User: My starting design is a nanobody against a DUF3887 domain-containing protein from Sphingobacterium. How does it sit?

Target: MRTIITILVMVLTNALYAQDTPSATNTSHLDIIHNFINDIANSESRSDVILNKHVWLSDSLDNDMYDYLEASIEEIKLNLSTKNIDEIQYISFQQLPRKETRDIDPEGKPTENMYFLKYKGRQMLAIYIEDNRIASFTLVSKGNRVAHFVTY

Nanobody: EVQLVESGGGLVQPGGSLRLSCAASGRTFSVMAMAWYRQAPGKGRELVAGITALGFPNYADSVKGRFTISRDNAKNTLYLQMNSLRPEDTAVYYCAASEEGFLMGQMRYPDQFDYWGQGTLVTVSS

Reply: With each chain numbered sequentially, the binder's CDR1 and CDR2 loops rest against a target helix, around Glu75 and Leu78. CDR3 follows that helix and also reaches the target's Arg122, Leu125, Ser141 and Arg145. All structures and outcomes here are computed, not measured. Each round is compared with the template, the best design so far.

User: Binder Gly55, in CDR2, grazes target Glu75. Does Gly55→Ser improve predicted recognition?

Reply: No, predicted recognition worsens. The variant has no reliable placement, so contacts cannot explain the loss. The loop may need a backbone shape that serine adopts less easily.

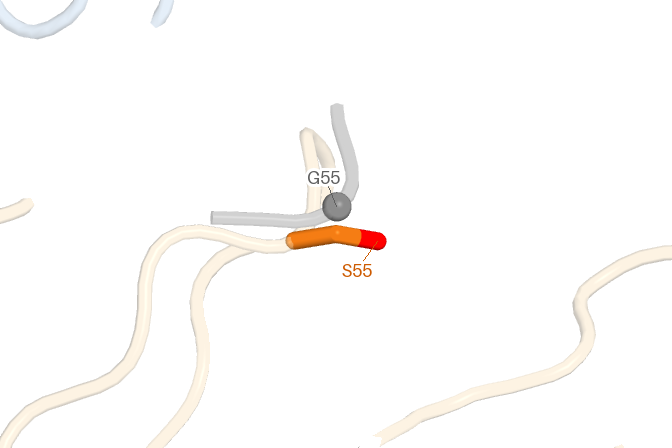
Gly55→Ser, with the old residue gray and the new orange; target residues, blue in close-ups, are too distant to appear here. Here and below, any dashes link polar atoms that lie close in one sampled model; a bond that most other predictions lack is treated as absent in the text.

User: In CDR3, Met104 lies against target Tyr68 and Ser72, its backbone hydrogen-bonding to Tyr68. Should I expect Met104→Pro to leave binding intact, or change it?

Reply: Expect a change for the better, and Pro104 joins the template. It keeps those contacts and adds target Ala71 and Glu75, though binder Gly105 loses its backbone bond to target Ser141. Proline probably stiffens the loop while fitting closely against the helix.

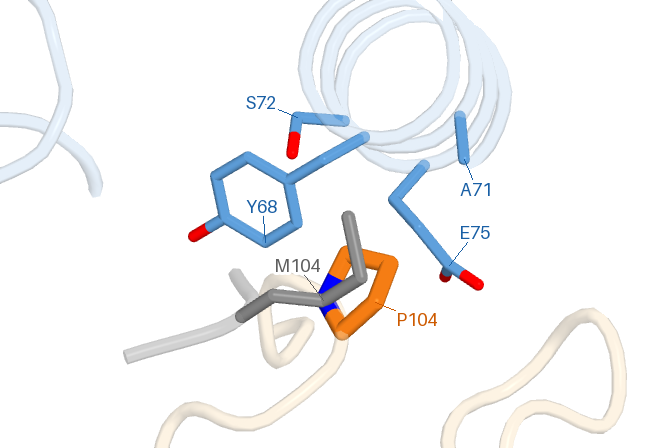
Met104→Pro with target Tyr68, Ala71, Ser72 and Glu75.

User: Thr52, in CDR2, touches and hydrogen-bonds to target Glu75. What does Thr52→Ala do to binding?

Reply: It weakens predicted binding. Alanine still touches Glu75, but the binder shifts, offering it the backbone of Ala53 and Gly55, while binder Val31 leaves target Leu78. The threonine hydroxyl likely holds the loop in position.

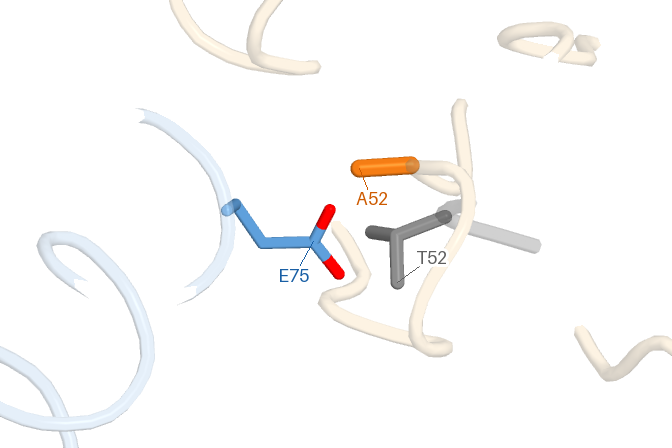
Thr52→Ala with target Glu75.

User: Leu54, also in CDR2, rests on target Glu74, Glu75 and Leu78, with a backbone hydrogen bond to Glu75. Is Leu54→Asp predicted to be the better binder?

Reply: No, it is predicted to be far worse, with no dependable bound arrangement. Aspartate removes a nonpolar surface and probably repels the neighboring glutamates.

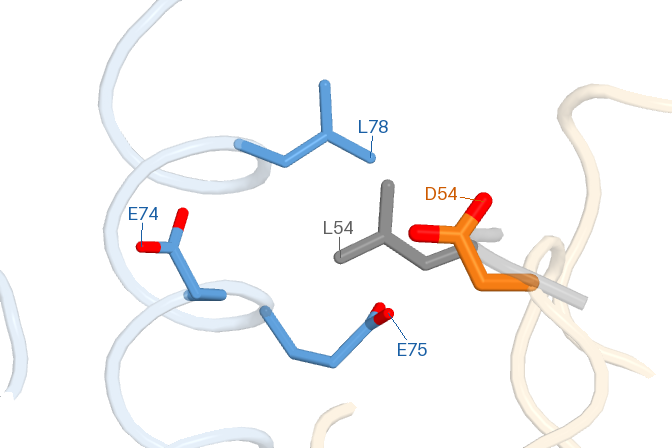
Leu54→Asp with target Glu74, Glu75 and Leu78.

User: Take that leucine on the same helix patch. True or false: Leu54→Phe would boost predicted affinity.

Reply: False; predicted affinity falls sharply, and the binder's position becomes uncertain. Being hydrophobic is apparently not enough, as a rigid ring may fit less well than branched leucine.

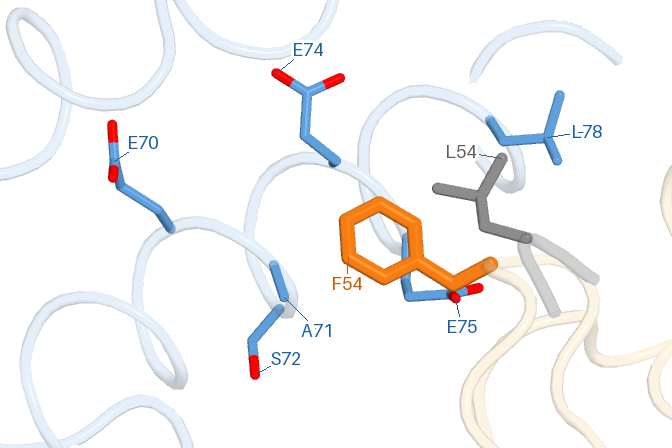
Leu54→Phe laid onto the earlier design's pose, with target residues including Glu74, Glu75 and Leu78.

User: Glu99, in CDR3, brushes target Asn79, Lys83 and Arg122. Report the expected outcome of Glu99→Tyr.

Reply: Likely comparable to the template, which keeps Glu99. Tyrosine only skims Asn79, suggesting that neither side chain contributes much.

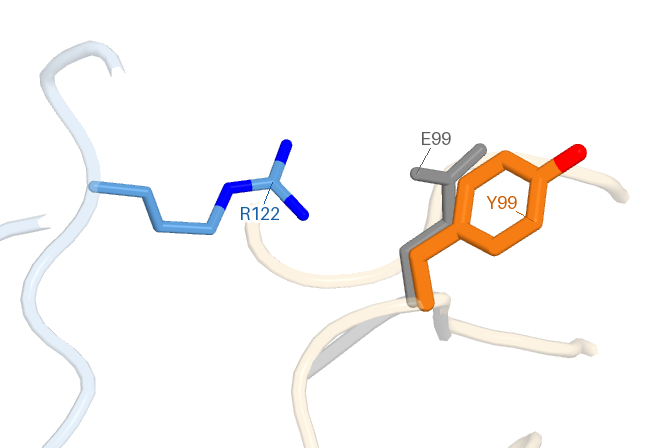
Glu99→Tyr with target Arg122.

User: Gly101, in CDR3, makes faint contact with target Asn79. Does Gly101→Lys confer improved recognition?

Reply: No, computed recognition is much worse, and no trustworthy pose emerges. One possibility is that lysine's charge ends up shielded from water without a suitable partner.

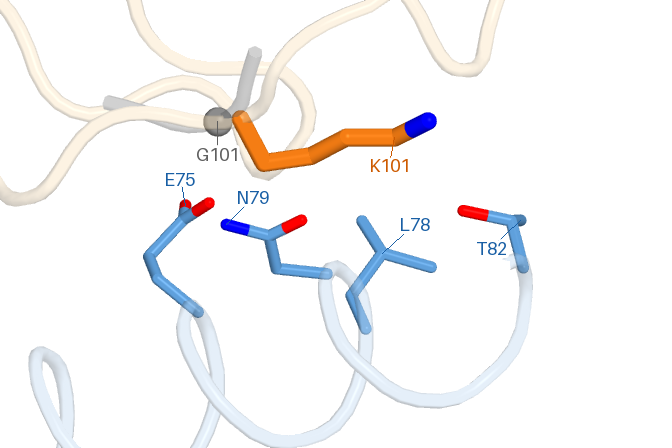
Gly101→Lys with target Glu75, Leu78, Asn79 and Thr82.

User: Binder Thr52 still hydrogen-bonds to target Glu75. Should I expect Thr52→His to preserve binding, or change it?

Reply: Expect a large change for the worse, with no convincing placement. Histidine can donate a hydrogen bond, but its ring is probably too bulky to do so from threonine's position. Together with alanine's result, this suggests a need for a small donor.

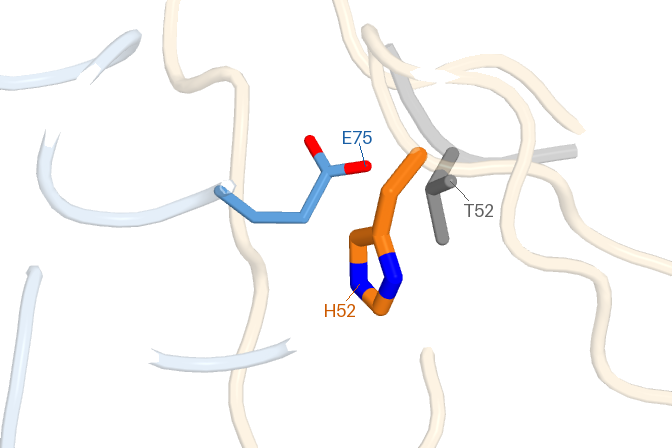
Thr52→His with target Glu75.

User: Glu100, in CDR3, forms a salt bridge with target Lys83 and leans on Arg122. Is Glu100→Gln predicted to bind better?

Reply: Yes, predicted better, so the template now carries Gln100 alongside Pro104. Glutamine trades the salt bridge for a hydrogen bond to the backbone of target Gln123 and contact with Met124. Binder Gly105 also regains its bond to target Ser141. The gain may arise because an amide can donate a hydrogen bond, which charged glutamate cannot.

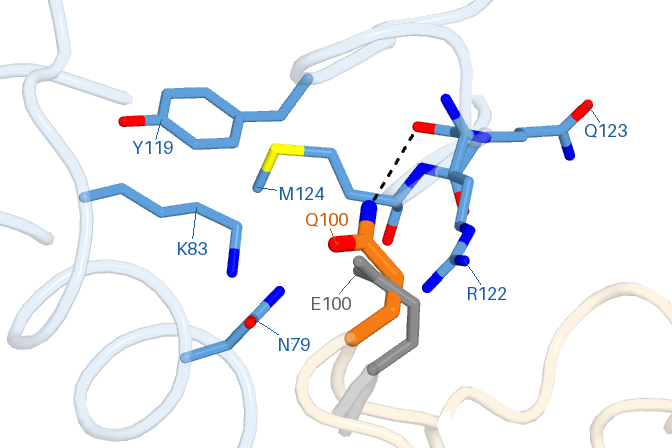
Glu100→Gln with target residues including Lys83, Arg122, Gln123 and Met124.

User: Binder Gly55 remains at the fringe of target Glu75. True or false: Gly55→Asn would raise predicted affinity.

Reply: False; predicted affinity stays about level, and glycine stays. Asparagine is just as peripheral. Binder Glu99 gains a backbone bond to target Lys83, while binder Gln100 loses its bond to target Gln123. Asparagine may tolerate glycine-like backbone angles better than serine, though the templates differ.

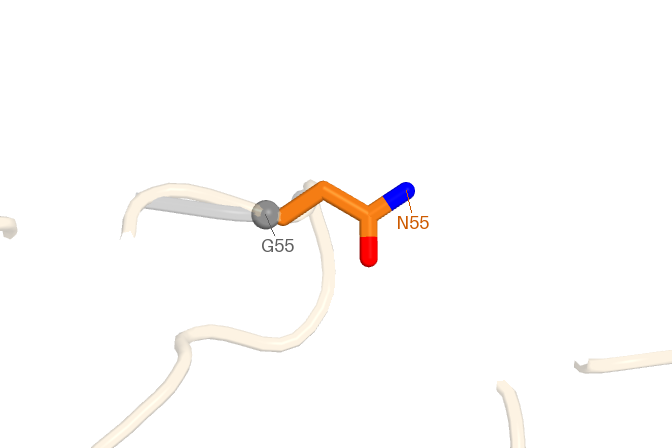
Gly55→Asn, with no target residue near enough to show.

User: Asp111, in CDR3, now only just reaches target Arg122. Report the expected outcome of Asp111→Asn.

Reply: Likely comparable, leaving the template unchanged. Asparagine makes the same marginal contact, so the charge seems to matter little in this template.

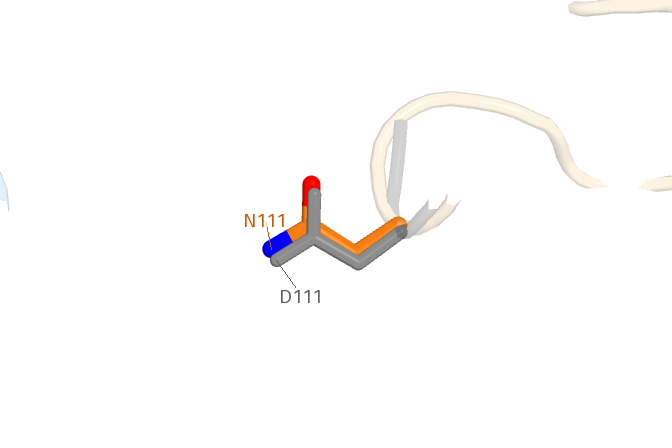
Asp111→Asn, with no target residue in range.

User: Binder Leu54 still covers target Glu74, Glu75 and Leu78. With Gln100 present, does Leu54→Phe improve recognition?

Reply: No, modelled recognition worsens. This time phenylalanine keeps leucine's contacts, and binder Ala53 gains a backbone bond to target Glu75, but binder Gly101 loses one to target Asn79. Accommodating the ring may disturb how CDR3 sits.

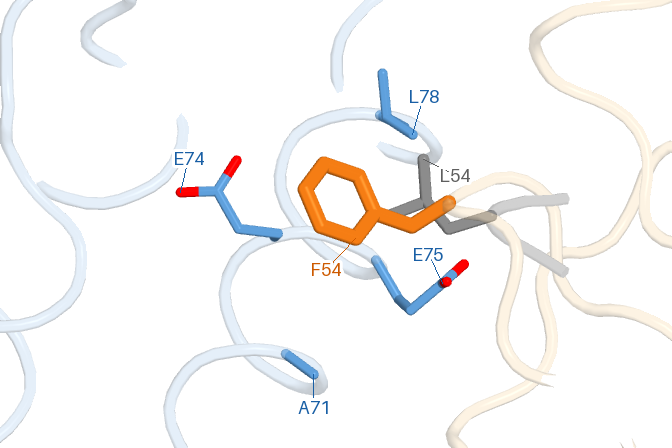
Leu54→Phe with target Ala71, Glu74, Glu75 and Leu78.

User: Gln106, in CDR3, lightly touches target Leu139 and Val140. Should I expect Gln106→Ile to leave binding intact, or alter it?

Reply: Expect it to become far worse, with no reliable pose to explain why. Despite the nonpolar neighbors, isoleucine's branching near the backbone may distort the loop, or glutamine's amide may be needed beside the target strand.

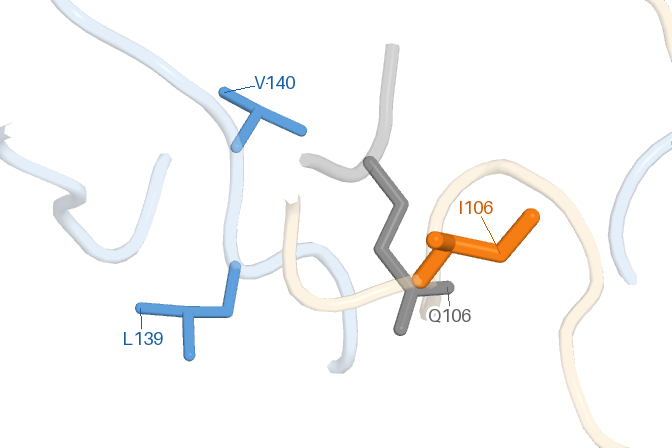
Gln106→Ile with target Leu139 and Val140.

User: Next door, binder Gly105 shares a backbone-to-backbone hydrogen bond with target Ser141. What does Gly105→Met do to binding?

Reply: It greatly weakens predicted binding. Methionine reaches target Tyr68 and Val140, but the Ser141 bond disappears, as do those from binder Gln100 and Gly101 to target Gln123 and Asn79. Making room for the side chain probably displaces the loop.

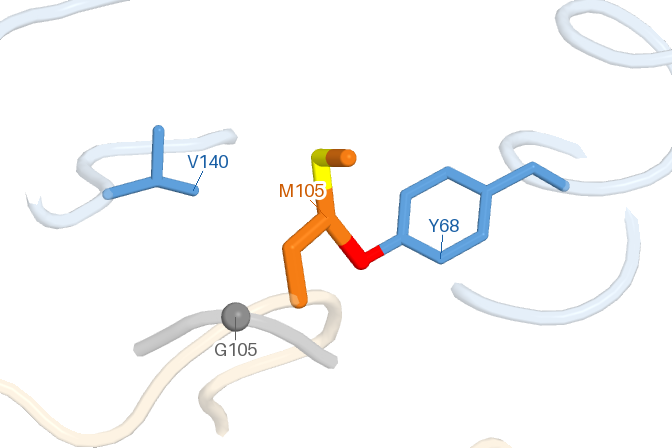
Gly105→Met with target Tyr68 and Val140.

User: In the template, binder Gly101 hydrogen-bonds through its backbone to target Asn79. Is Gly101→Leu predicted to be the better binder?

Reply: Yes, predicted better, and Leu101 joins Gln100 and Pro104 in the template. It nestles among target Glu75, Ile76, Asn79, Met124 and Leu125. Binder Gln106 gains a hydrogen bond to target Leu139's backbone, and binder Asp111 a salt bridge with target Arg145, although the Ser141 bond goes. Leucine seems to fill a largely nonpolar hollow between helix and strand, which would also account for lysine faring badly.

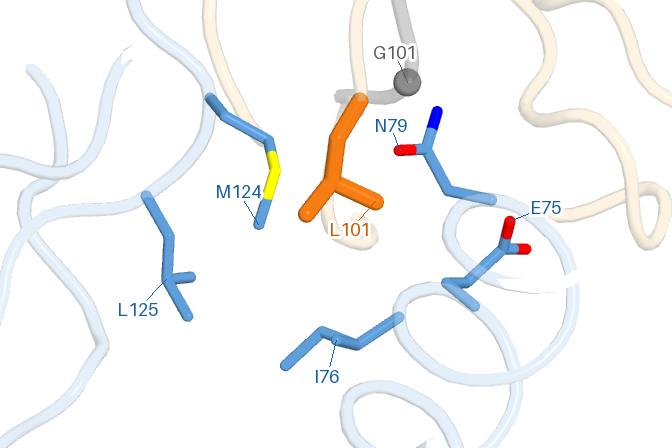
Gly101→Leu with target Glu75, Ile76, Asn79, Met124 and Leu125.

User: Binder Leu101 now occupies that hollow. True or false: Leu101→Phe would boost predicted affinity.

Reply: False; predicted affinity goes down. Phenylalanine meets the same residues, but binder Leu103 loses target Ile76, and binder Gln106 moves its hydrogen bond from target Leu139 to Ser141. The larger ring probably crowds the site.

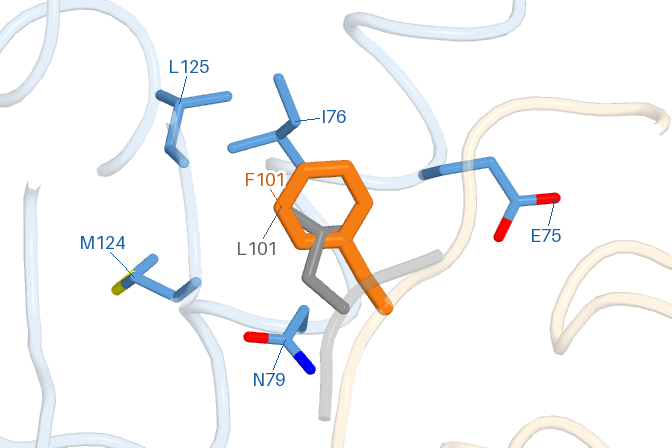
Leu101→Phe with target Glu75, Ile76, Asn79, Met124 and Leu125.

User: Phe102, in CDR3, has only glancing contact with target Glu75. Report the expected outcome of Phe102→Arg.

Reply: Likely impaired relative to the template. Arginine also just grazes Glu75 and forms no salt bridge. The contacts do not explain the loss; perhaps the ring supports the binder's own loop.

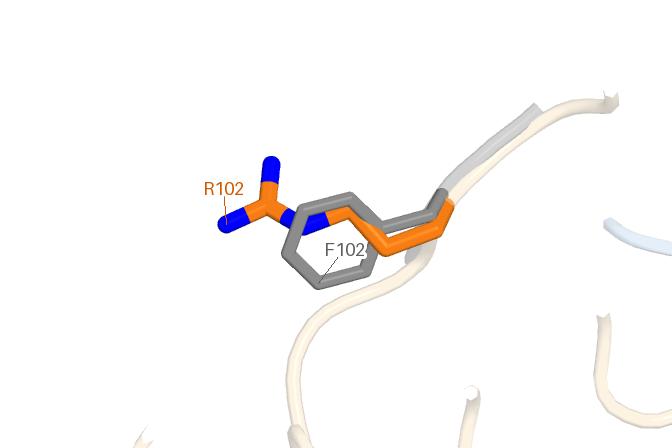
Phe102→Arg, with no target residue close enough to draw.

User: Ser30, in CDR1, skims target Leu78. Does Ser30→Thr confer improved recognition?

Reply: No; predicted recognition is essentially unaffected, and serine stays. Threonine touches Leu78 just as lightly, so its extra methyl group apparently adds little at this edge.

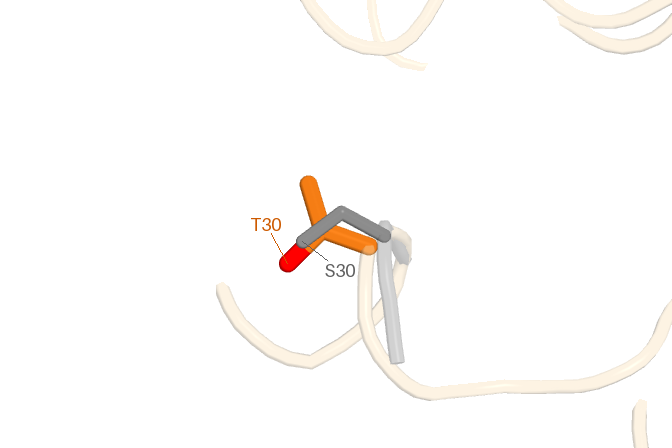
Ser30→Thr, with no target residue near enough to appear.

User: Which design is best overall?

Reply: The one carrying Glu100→Gln/Gly101→Leu/Met104→Pro. It is predicted to bind far better than the start, with a confidently modelled interface.

Its sequence: EVQLVESGGGLVQPGGSLRLSCAASGRTFSVMAMAWYRQAPGKGRELVAGITALGFPNYADSVKGRFTISRDNAKNTLYLQMNSLRPEDTAVYYCAASEQLFLPGQMRYPDQFDYWGQGTLVTVSS

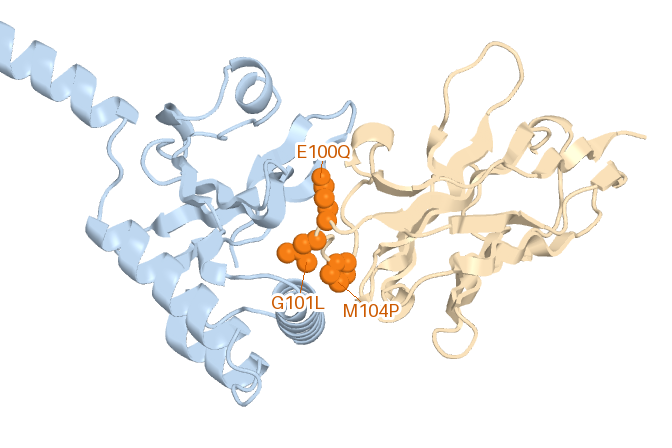
The whole final complex, target pale blue and binder pale orange, with side chains that differ from the start as orange spheres.

User: What does this target want from a binder?

Reply: The predictions favor close, well-sized packing along the target helix from Tyr68 to Thr82. In CDR3, that means leucine at 101, between the helix and target Met124 and Leu125, and proline at 104 against target Tyr68 and Ser72. In CDR2, they favor Thr52's small hydrogen-bond donor for target Glu75, with Leu54 lying across the helix.

Beside the target strands, they favor glutamine at binder positions 100 and 106 and glycine at 105. In the final model, binder Gln100 rests on target Arg122 without its earlier hydrogen bond, so the source of its advantage is uncertain. Binder Val31 and Leu103 add packing, and binder Asp114 forms a salt bridge with target Arg122, though no round tests them.

On the binder, the predictions argue against alanine or histidine at 52, aspartate at 54, lysine at 101, and phenylalanine at either 54 or 101. They also disfavor methionine at 105 and isoleucine at 106. Light contact does not guarantee freedom: the replacements at 30, 99 and 111 change little, but serine at 55 and arginine at 102 both weaken predicted binding.